Antibody Fv mutants modelled against a Capnocytophaga antitoxin

The target was the ribbon-helix-helix domain protein from Capnocytophaga, the antitoxin component of a toxin-antitoxin system.

Target sequence: MLLEEEFEKALSLKEEPKSSLLMIDLVLLARSENISDKEIKATLRHLFVKYYEEGNNNNGESRDKADKIADLLDAIEYDRV

Starting Fv, with heavy and light chains each numbered sequentially: VH: QVQLVQSGAEVKKPGASVKVSCKASGYTFTSYGMSWVRQAPGQGLEWMGVIYTGGSTKYAQKLQGRVTMTTDTSTSTAYMELRSLRSDDTAVYYCARQPNGILDVWGQGTTVTVSS VL: DIQMTQSPSSLSASVGDRVTITCRASEDISEYLSWYQQKPGKAPKLLIYALGTLATGVPSRFSGSGSGTDFTLTISSLQPEDFATYYCQQDLDPITFGQGTKLEIK

A model of the two together, with the target as the first chain:
Amino acid sequence: MLLEEEFEKALSLKEEPKSSLLMIDLVLLARSENISDKEIKATLRHLFVKYYEEGNNNNGESRDKADKIADLLDAIEYDRV
Amino acid sequence: QVQLVQSGAEVKKPGASVKVSCKASGYTFTSYGMSWVRQAPGQGLEWMGVIYTGGSTKYAQKLQGRVTMTTDTSTSTAYMELRSLRSDDTAVYYCARQPNGILDVWGQGTTVTVSS
Amino acid sequence: DIQMTQSPSSLSASVGDRVTITCRASEDISEYLSWYQQKPGKAPKLLIYALGTLATGVPSRFSGSGSGTDFTLTISSLQPEDFATYYCQQDLDPITFGQGTKLEIK
């Protein structure tokens, strides 16, 4: 629950790379608090589906958010983060 | 608009290799993984594997050792190579963009026929 | 690997019928389920993702439901253009597909 709110706050930042770096820092923080990668990915998946659906309805900001989340999920999957 | 365009049909002999290309356009190529899925004549869909944006791959266990997936980010192109071909590798081969496990855009398919 | 079993393997129905196709996973896949439609000679097309969310341009007569291991694709009023083979897919790693359900229009 709290983790999703923190990801939402990071996604709402307009400044890059600040937004993307904060997303990465949240993954590292969640791990340090013993939140499993399975749970982290499930949280990010939930946000991805939300913004992916909104982006398909001609919302460019939501498309950009979905793209960031997808990149982060891929990074977790192959150990870049 | 997102589009995946695959290379043309191939006819191969048993023991040969095939390399199918999939050129992407209309999105940030490095943001999503690319899956490859094949379909033998009259059969269902068989997932072959995925290449993630950083180059890491996961392959279906049945194909481990015979398949290699690569990308060229400068041309936004994904490649799938299948080696040591057998007649039961005859299939249509699809690339599909994979946003978090969802195969949302598919290439037109590449027919590979393996016959002596 | 998670096995996906579809039922029935084929069916025939008339225009206007309500059609259901079921998909069962060998273990709990939560809401990590998509449905694809494939017409002869064409690539599959994403129909539904994240259990019940319609892909862009998919008519509202299509719906997905279920949870855990048991899932259903429903077409509320079958149309002639719905003649196709339908596949479920789980997206917990690695991806697997159901064997397909061929829908024939009478």

All structures and effects described here were predicted by computation, and none was measured in an experiment.

The first mutant combined heavy Y52M in CDR-H2 with light Y32D in CDR-L1, and it ranked lower than the starting sequence. Both mutations removed an aromatic ring, in exchange for a flexible thioether and a short acid, respectively. Neither sequence could be placed reliably on the target, so the loss could not be traced to a contact or to either mutation alone.

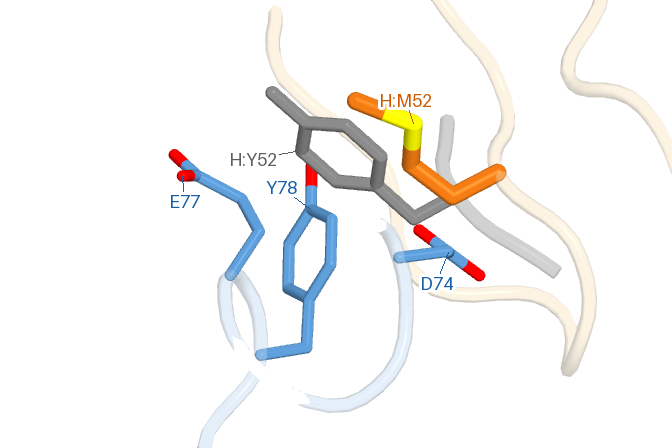
Heavy Y52M near target D74, E77 and Y78, with the old side chain in gray, the new one in orange and target residues in blue. Throughout, dashed lines are the polar contacts of just the one model drawn; the text follows the consensus of the predictions, so the two can differ.

Light D91S, in CDR-L3, lowered the predicted affinity. It replaced a negative charge with a small hydroxyl side chain, but the binding mode remained uncertain and no contact could explain the result. The starting design stayed as the parent sequence.

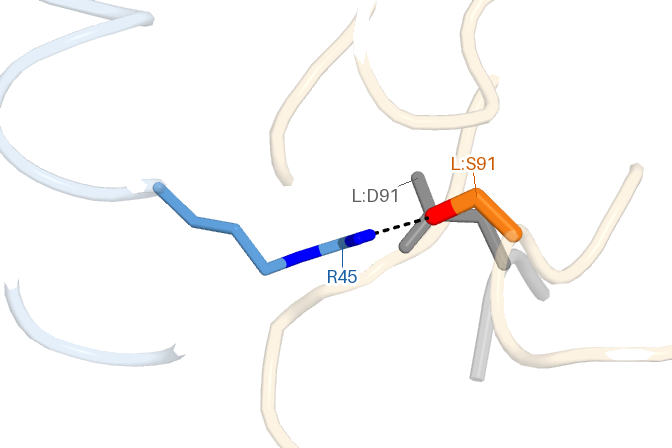
Light D91S shown with target R45.

With heavy Y32F in CDR-H1, the modelled interaction became weaker. The mutation kept the aromatic ring and removed only its hydroxyl. Without a dependable model of either complex, the role of that hydroxyl was unclear.

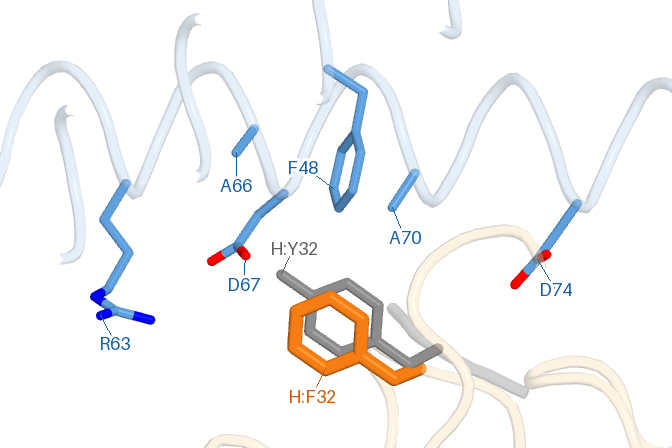
Heavy Y32F among target F48, R63, A66, D67, A70 and D74.

Heavy N100L, in CDR-H3, was expected to hurt binding. Leucine is close to asparagine in size and shape but lacks its hydrogen-bonding amide. This mutant also had no well-defined orientation on the target, which left the cause unresolved.

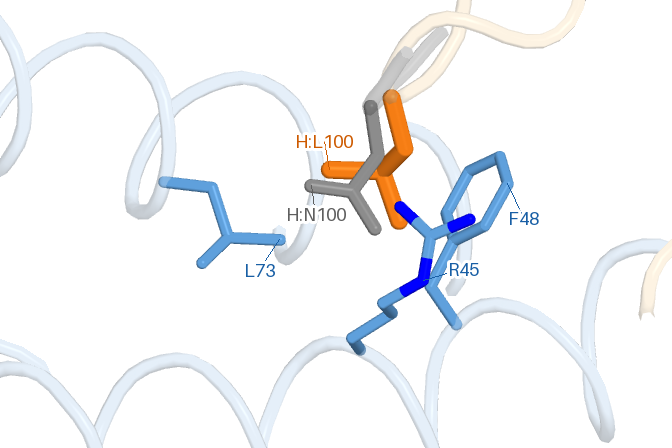
Heavy N100L beside target R45, F48 and L73.

The heavy Y32W mutant ranked higher and became the parent sequence. Whereas the tyrosine version had given no trustworthy complex, the tryptophan lay against target F48, A66, D67 and A70. Its broad indole ring probably covered this largely nonpolar patch better than a smaller ring could, a reading consistent with phenylalanine having brought no gain.

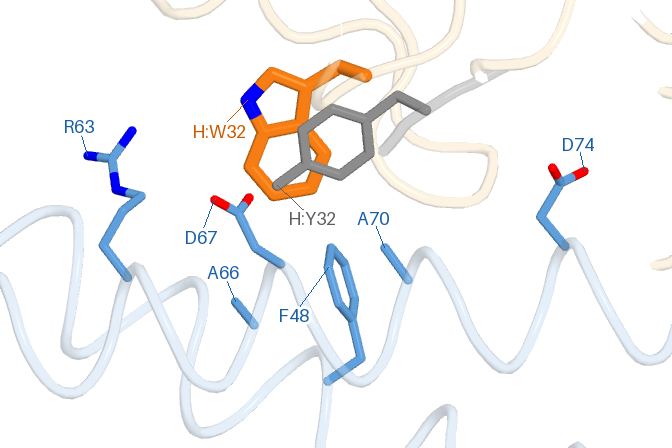
Heavy Y32W with target F48, R63, A66, D67, A70 and D74.

Heavy G54A, in CDR-H2, left the predicted affinity essentially unchanged. The glycine had only grazed target D74, while the alanine rested against target R80, and heavy W32 gained a hydrogen bond to target D67. The site appeared to have room for a methyl group, but the new contacts gave no net advantage, and glycine was retained.

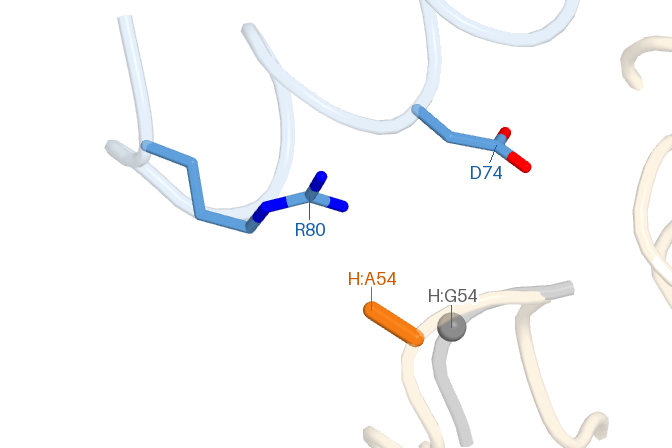
Heavy G54A near target D74 and R80.

Introducing heavy I102K into CDR-H3 made the modelled interaction much weaker. The isoleucine had packed against target R45, and with lysine there the complex could no longer be modelled with confidence. The mutation probably both removed a nonpolar packing surface and brought a positive charge close to the arginine.

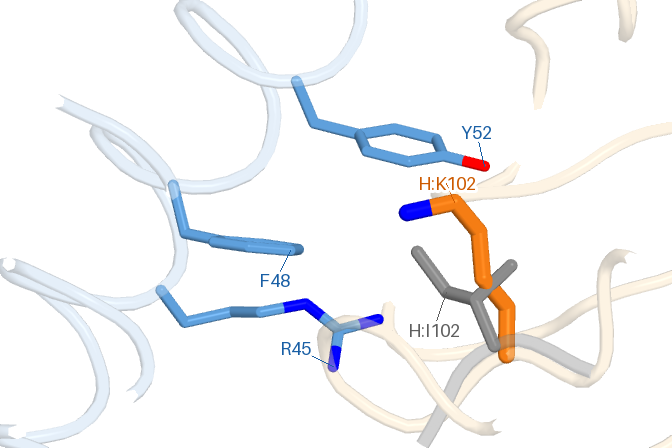
Heavy I102K, overlaid on the pose of the parent sequence, with target R45, F48 and Y52.

Heavy N100T ranked far below the parent sequence. The asparagine had hydrogen-bonded to target R45 through both backbone and side-chain atoms and had leaned on target F48, whereas the mutant had no reliable placement. Threonine is polar, but it is shorter and branches next to the backbone. Together with the leucine result, this suggested that the position needed both the reach and the hydrogen bonding of the asparagine amide.

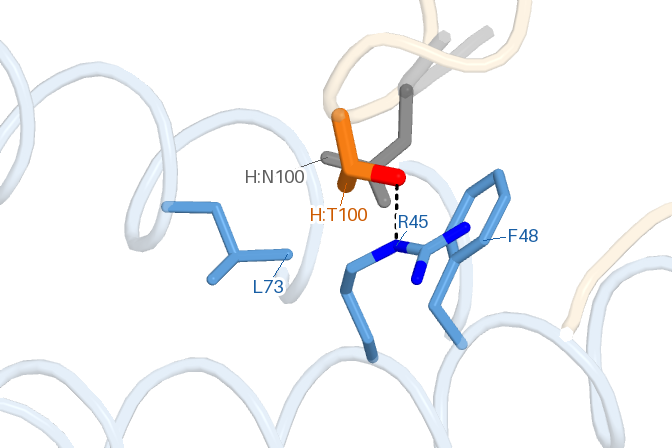
Heavy N100T next to target R45, F48 and L73.

For light D91N, the predicted affinity was much lower. The aspartate had formed a salt bridge with target R45, and the binding mode became uncertain without it. Because asparagine preserves nearly the same shape while removing the charge, the charge itself was the likely requirement. That would also account for the earlier loss with serine.

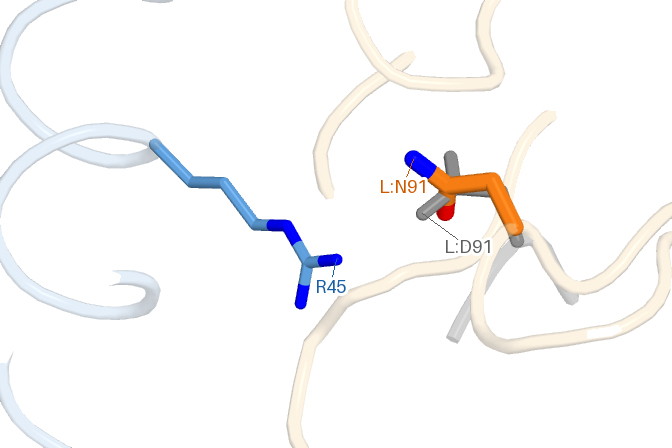
Light D91N together with target R45.

Heavy S56I, in CDR-H2, was expected to hurt binding severely. The serine had sat against target Y78, but the isoleucine mutant yielded no convincing complex. Although a nonpolar group can pair well with a tyrosine ring, this bulky, branched side chain may have been too large for the space.

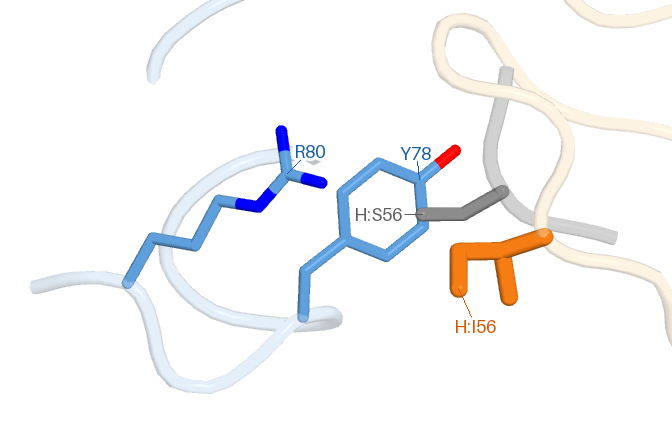
Heavy S56I beside target Y78 and R80.

Heavy N100M and heavy I102Q were next introduced together, and the mutant ranked much lower. In the parent sequence, heavy N100 had hydrogen-bonded to target R45 and touched target F48, while heavy I102 had packed on the same arginine. The mutant, which could not be positioned reliably, made the polar site nonpolar and the nonpolar site polar. Either change could have been responsible, since other substitutions at each position had also ranked lower.

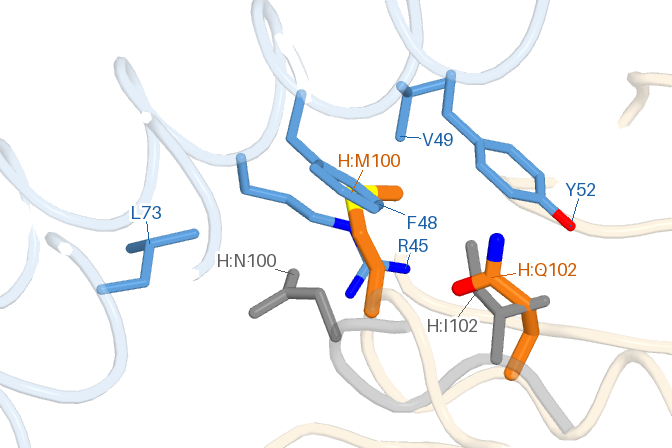
Heavy N100M and I102Q, overlaid on the pose of the parent sequence, with target R45, F48, V49, Y52 and L73.

Heavy P99Q, in CDR-H3, made the modelled interaction much stronger and was carried forward alongside heavy W32. The proline had packed on target F48 and Y52. Glutamine kept the contact with target F48, reached target A70 and hydrogen-bonded to target R63 and D67. An amide can both accept a hydrogen bond from arginine and donate one to aspartate, which probably suited this pair of opposite charges. Heavy W32 lost its packing on target F48, A66 and D67, so the glutamine appeared to take over part of that patch and add polar bonds to it.

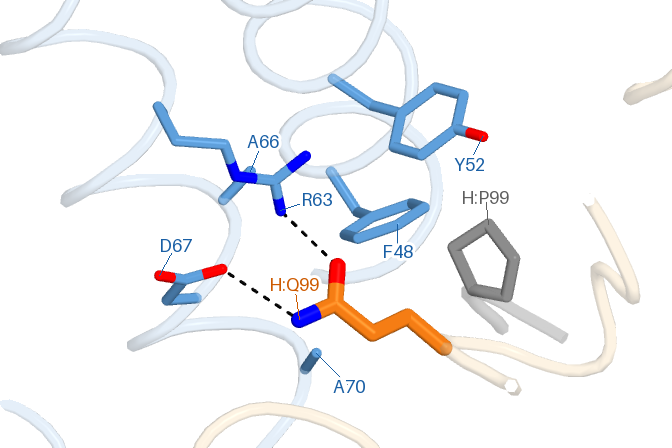
Heavy P99Q among target F48, Y52, R63, A66, D67 and A70.

At the same position, heavy Q99H sharply lowered the predicted affinity. The glutamine's packing on target F48 and A70 and its hydrogen bonds to target R63 and D67 gave way to an ill-defined complex. Histidine can also donate and accept hydrogen bonds, but its rigid ring presumably could not reproduce the geometry of the flexible amide side chain.

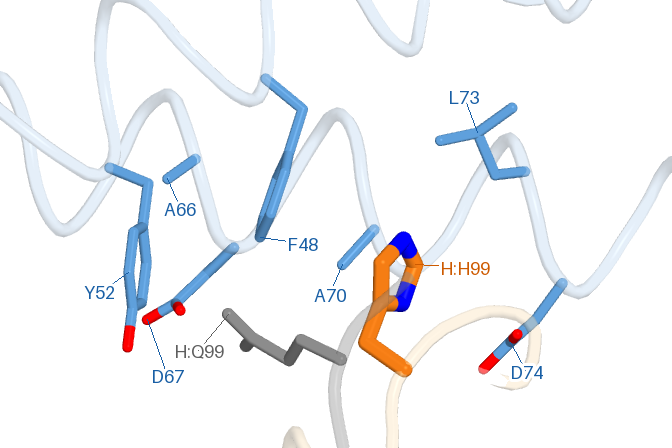
Heavy Q99H with target F48, Y52, A66, D67, A70, L73 and D74.

The CDR-H2 mutant heavy T57V ranked far lower. Threonine and valine are similar in shape, and each made only glancing contact with target Y78. The differences lay elsewhere: heavy S56 gained a hydrogen bond to target R80, while heavy T53 lost its hydrogen bond to target D71 and heavy N100 no longer packed on target L73. The threonine hydroxyl may have helped position the loop, although the local contacts did not explain so large a loss.

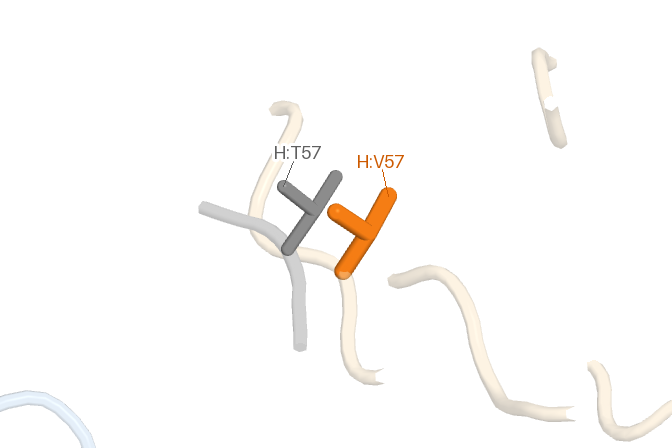
Heavy T57V, with no target residue close enough to be drawn.

Combining heavy S31D in CDR-H1 with light D91Y was expected to hurt binding greatly. Heavy S31 had rested against target D67, and light D91 had formed the salt bridge with target R45. The mutant had no dependable binding mode. One mutation would have placed an acid beside another acid, and the other removed the arginine's charged partner. Earlier results at light position 91 made the second a sufficient explanation, so the effect of heavy S31D alone remained unknown.

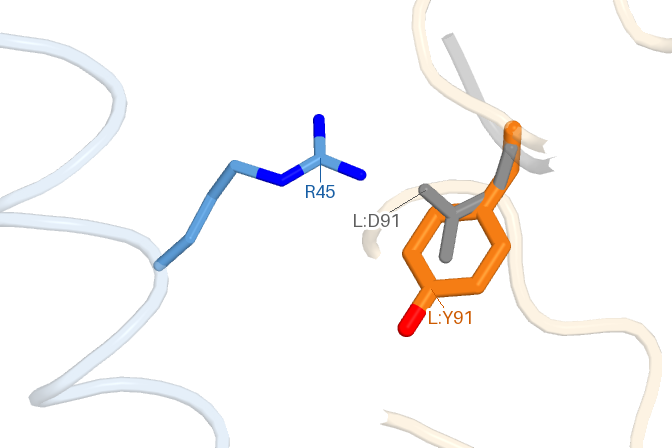
Light D91Y, overlaid on the pose of the parent sequence, with target R45.

Light T53K, in CDR-L2, gave a much higher predicted affinity and was added to the parent sequence. The threonine had scarcely reached target V49 and E53. Lysine packed against both and formed a salt bridge with the glutamate. Its long hydrocarbon stem and charged tip probably suited a site where a nonpolar residue lay one helical turn from an acid.

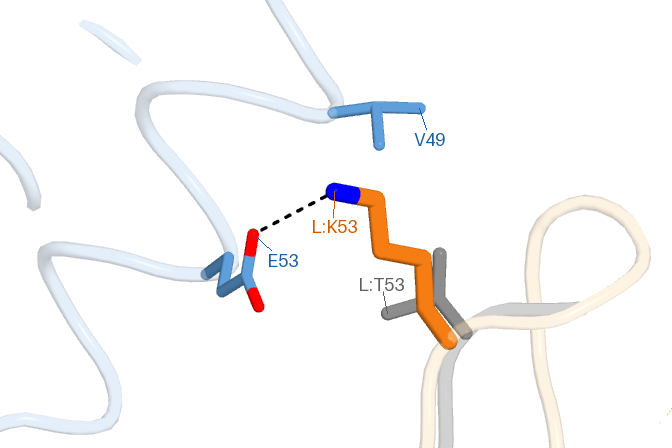
Light T53K near target V49 and E53.

Heavy Q98Y in CDR-H3 was paired with light E31D in CDR-L1. The mutant ranked higher, and both mutations were kept. Heavy Q98 had made no persistent contact with the target, and the tyrosine only brushed target D74. Light E31 had been in marginal contact with target R45, whereas the shorter aspartate formed a salt bridge and a backbone hydrogen bond with it. Heavy Y52 also shifted its packing from target Y78 to E77. Closer pairing with the arginine was a plausible source of the gain, but neither mutation was examined alone.

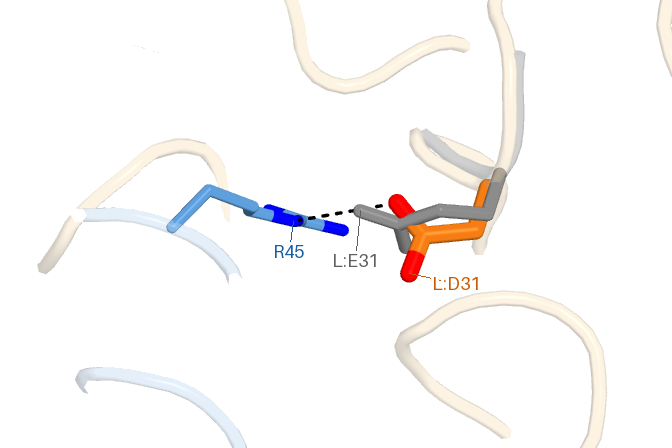
Light E31D shown with target R45.

The best design overall carried heavy Y32W, Q98Y and P99Q with light E31D and T53K. It ranked far higher than the starting sequence and, unlike it, had a confidently predicted interface.

Final sequence: VH: QVQLVQSGAEVKKPGASVKVSCKASGYTFTSWGMSWVRQAPGQGLEWMGVIYTGGSTKYAQKLQGRVTMTTDTSTSTAYMELRSLRSDDTAVYYCARYQNGILDVWGQGTTVTVSS VL: DIQMTQSPSSLSASVGDRVTITCRASEDISDYLSWYQQKPGKAPKLLIYALGKLATGVPSRFSGSGSGTDFTLTISSLQPEDFATYYCQQDLDPITFGQGTKLEIK

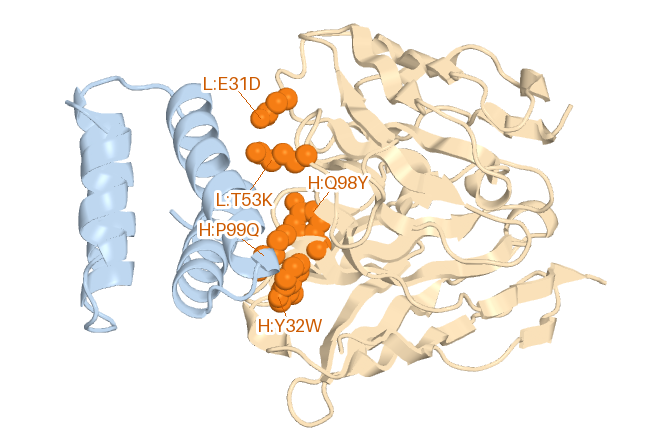
The whole final complex, with the target in pale blue, the binder in pale orange and the side chains that differ from the start as orange spheres.

Taken together, the predictions favored a binder that surrounded target R45 with acidic and hydrogen-bonding partners. Light D91 and D31 supplied salt bridges, heavy N100 supplied hydrogen bonds, and light Y32 packed against the arginine. On the adjoining surface, they favored nonpolar packing, with heavy I102 ending up on target F48 and Y52, light Y49 on target Y52, and light A50 on target V49. The largest predicted gains came from long side chains that combined packing with a matched polar tip: glutamine at heavy 99 for target F48, A70, R63 and D67, and lysine at light 53 for target V49 and E53. A large aromatic was preferred at heavy 32, which packed on target R63 in the final model.

Along the target's acidic stretch, the final model used small hydroxyl side chains and a positive charge. Heavy S31 hydrogen-bonded to target D67, heavy T53 did so to target D71 and D74, and heavy K58 formed a salt bridge with target E77, while heavy Y52 packed on target D74 and E77. Light D93 remained near the like-charged target E77, a possible liability that was never examined.

The predictions argued against neutralizing light D91, replacing the amides of heavy N100 or Q99, or placing a positive charge at heavy 102 near target R45. They also disfavored nonpolar, branched replacements for heavy S56 and T57, even though heavy T57 hardly contacted the target.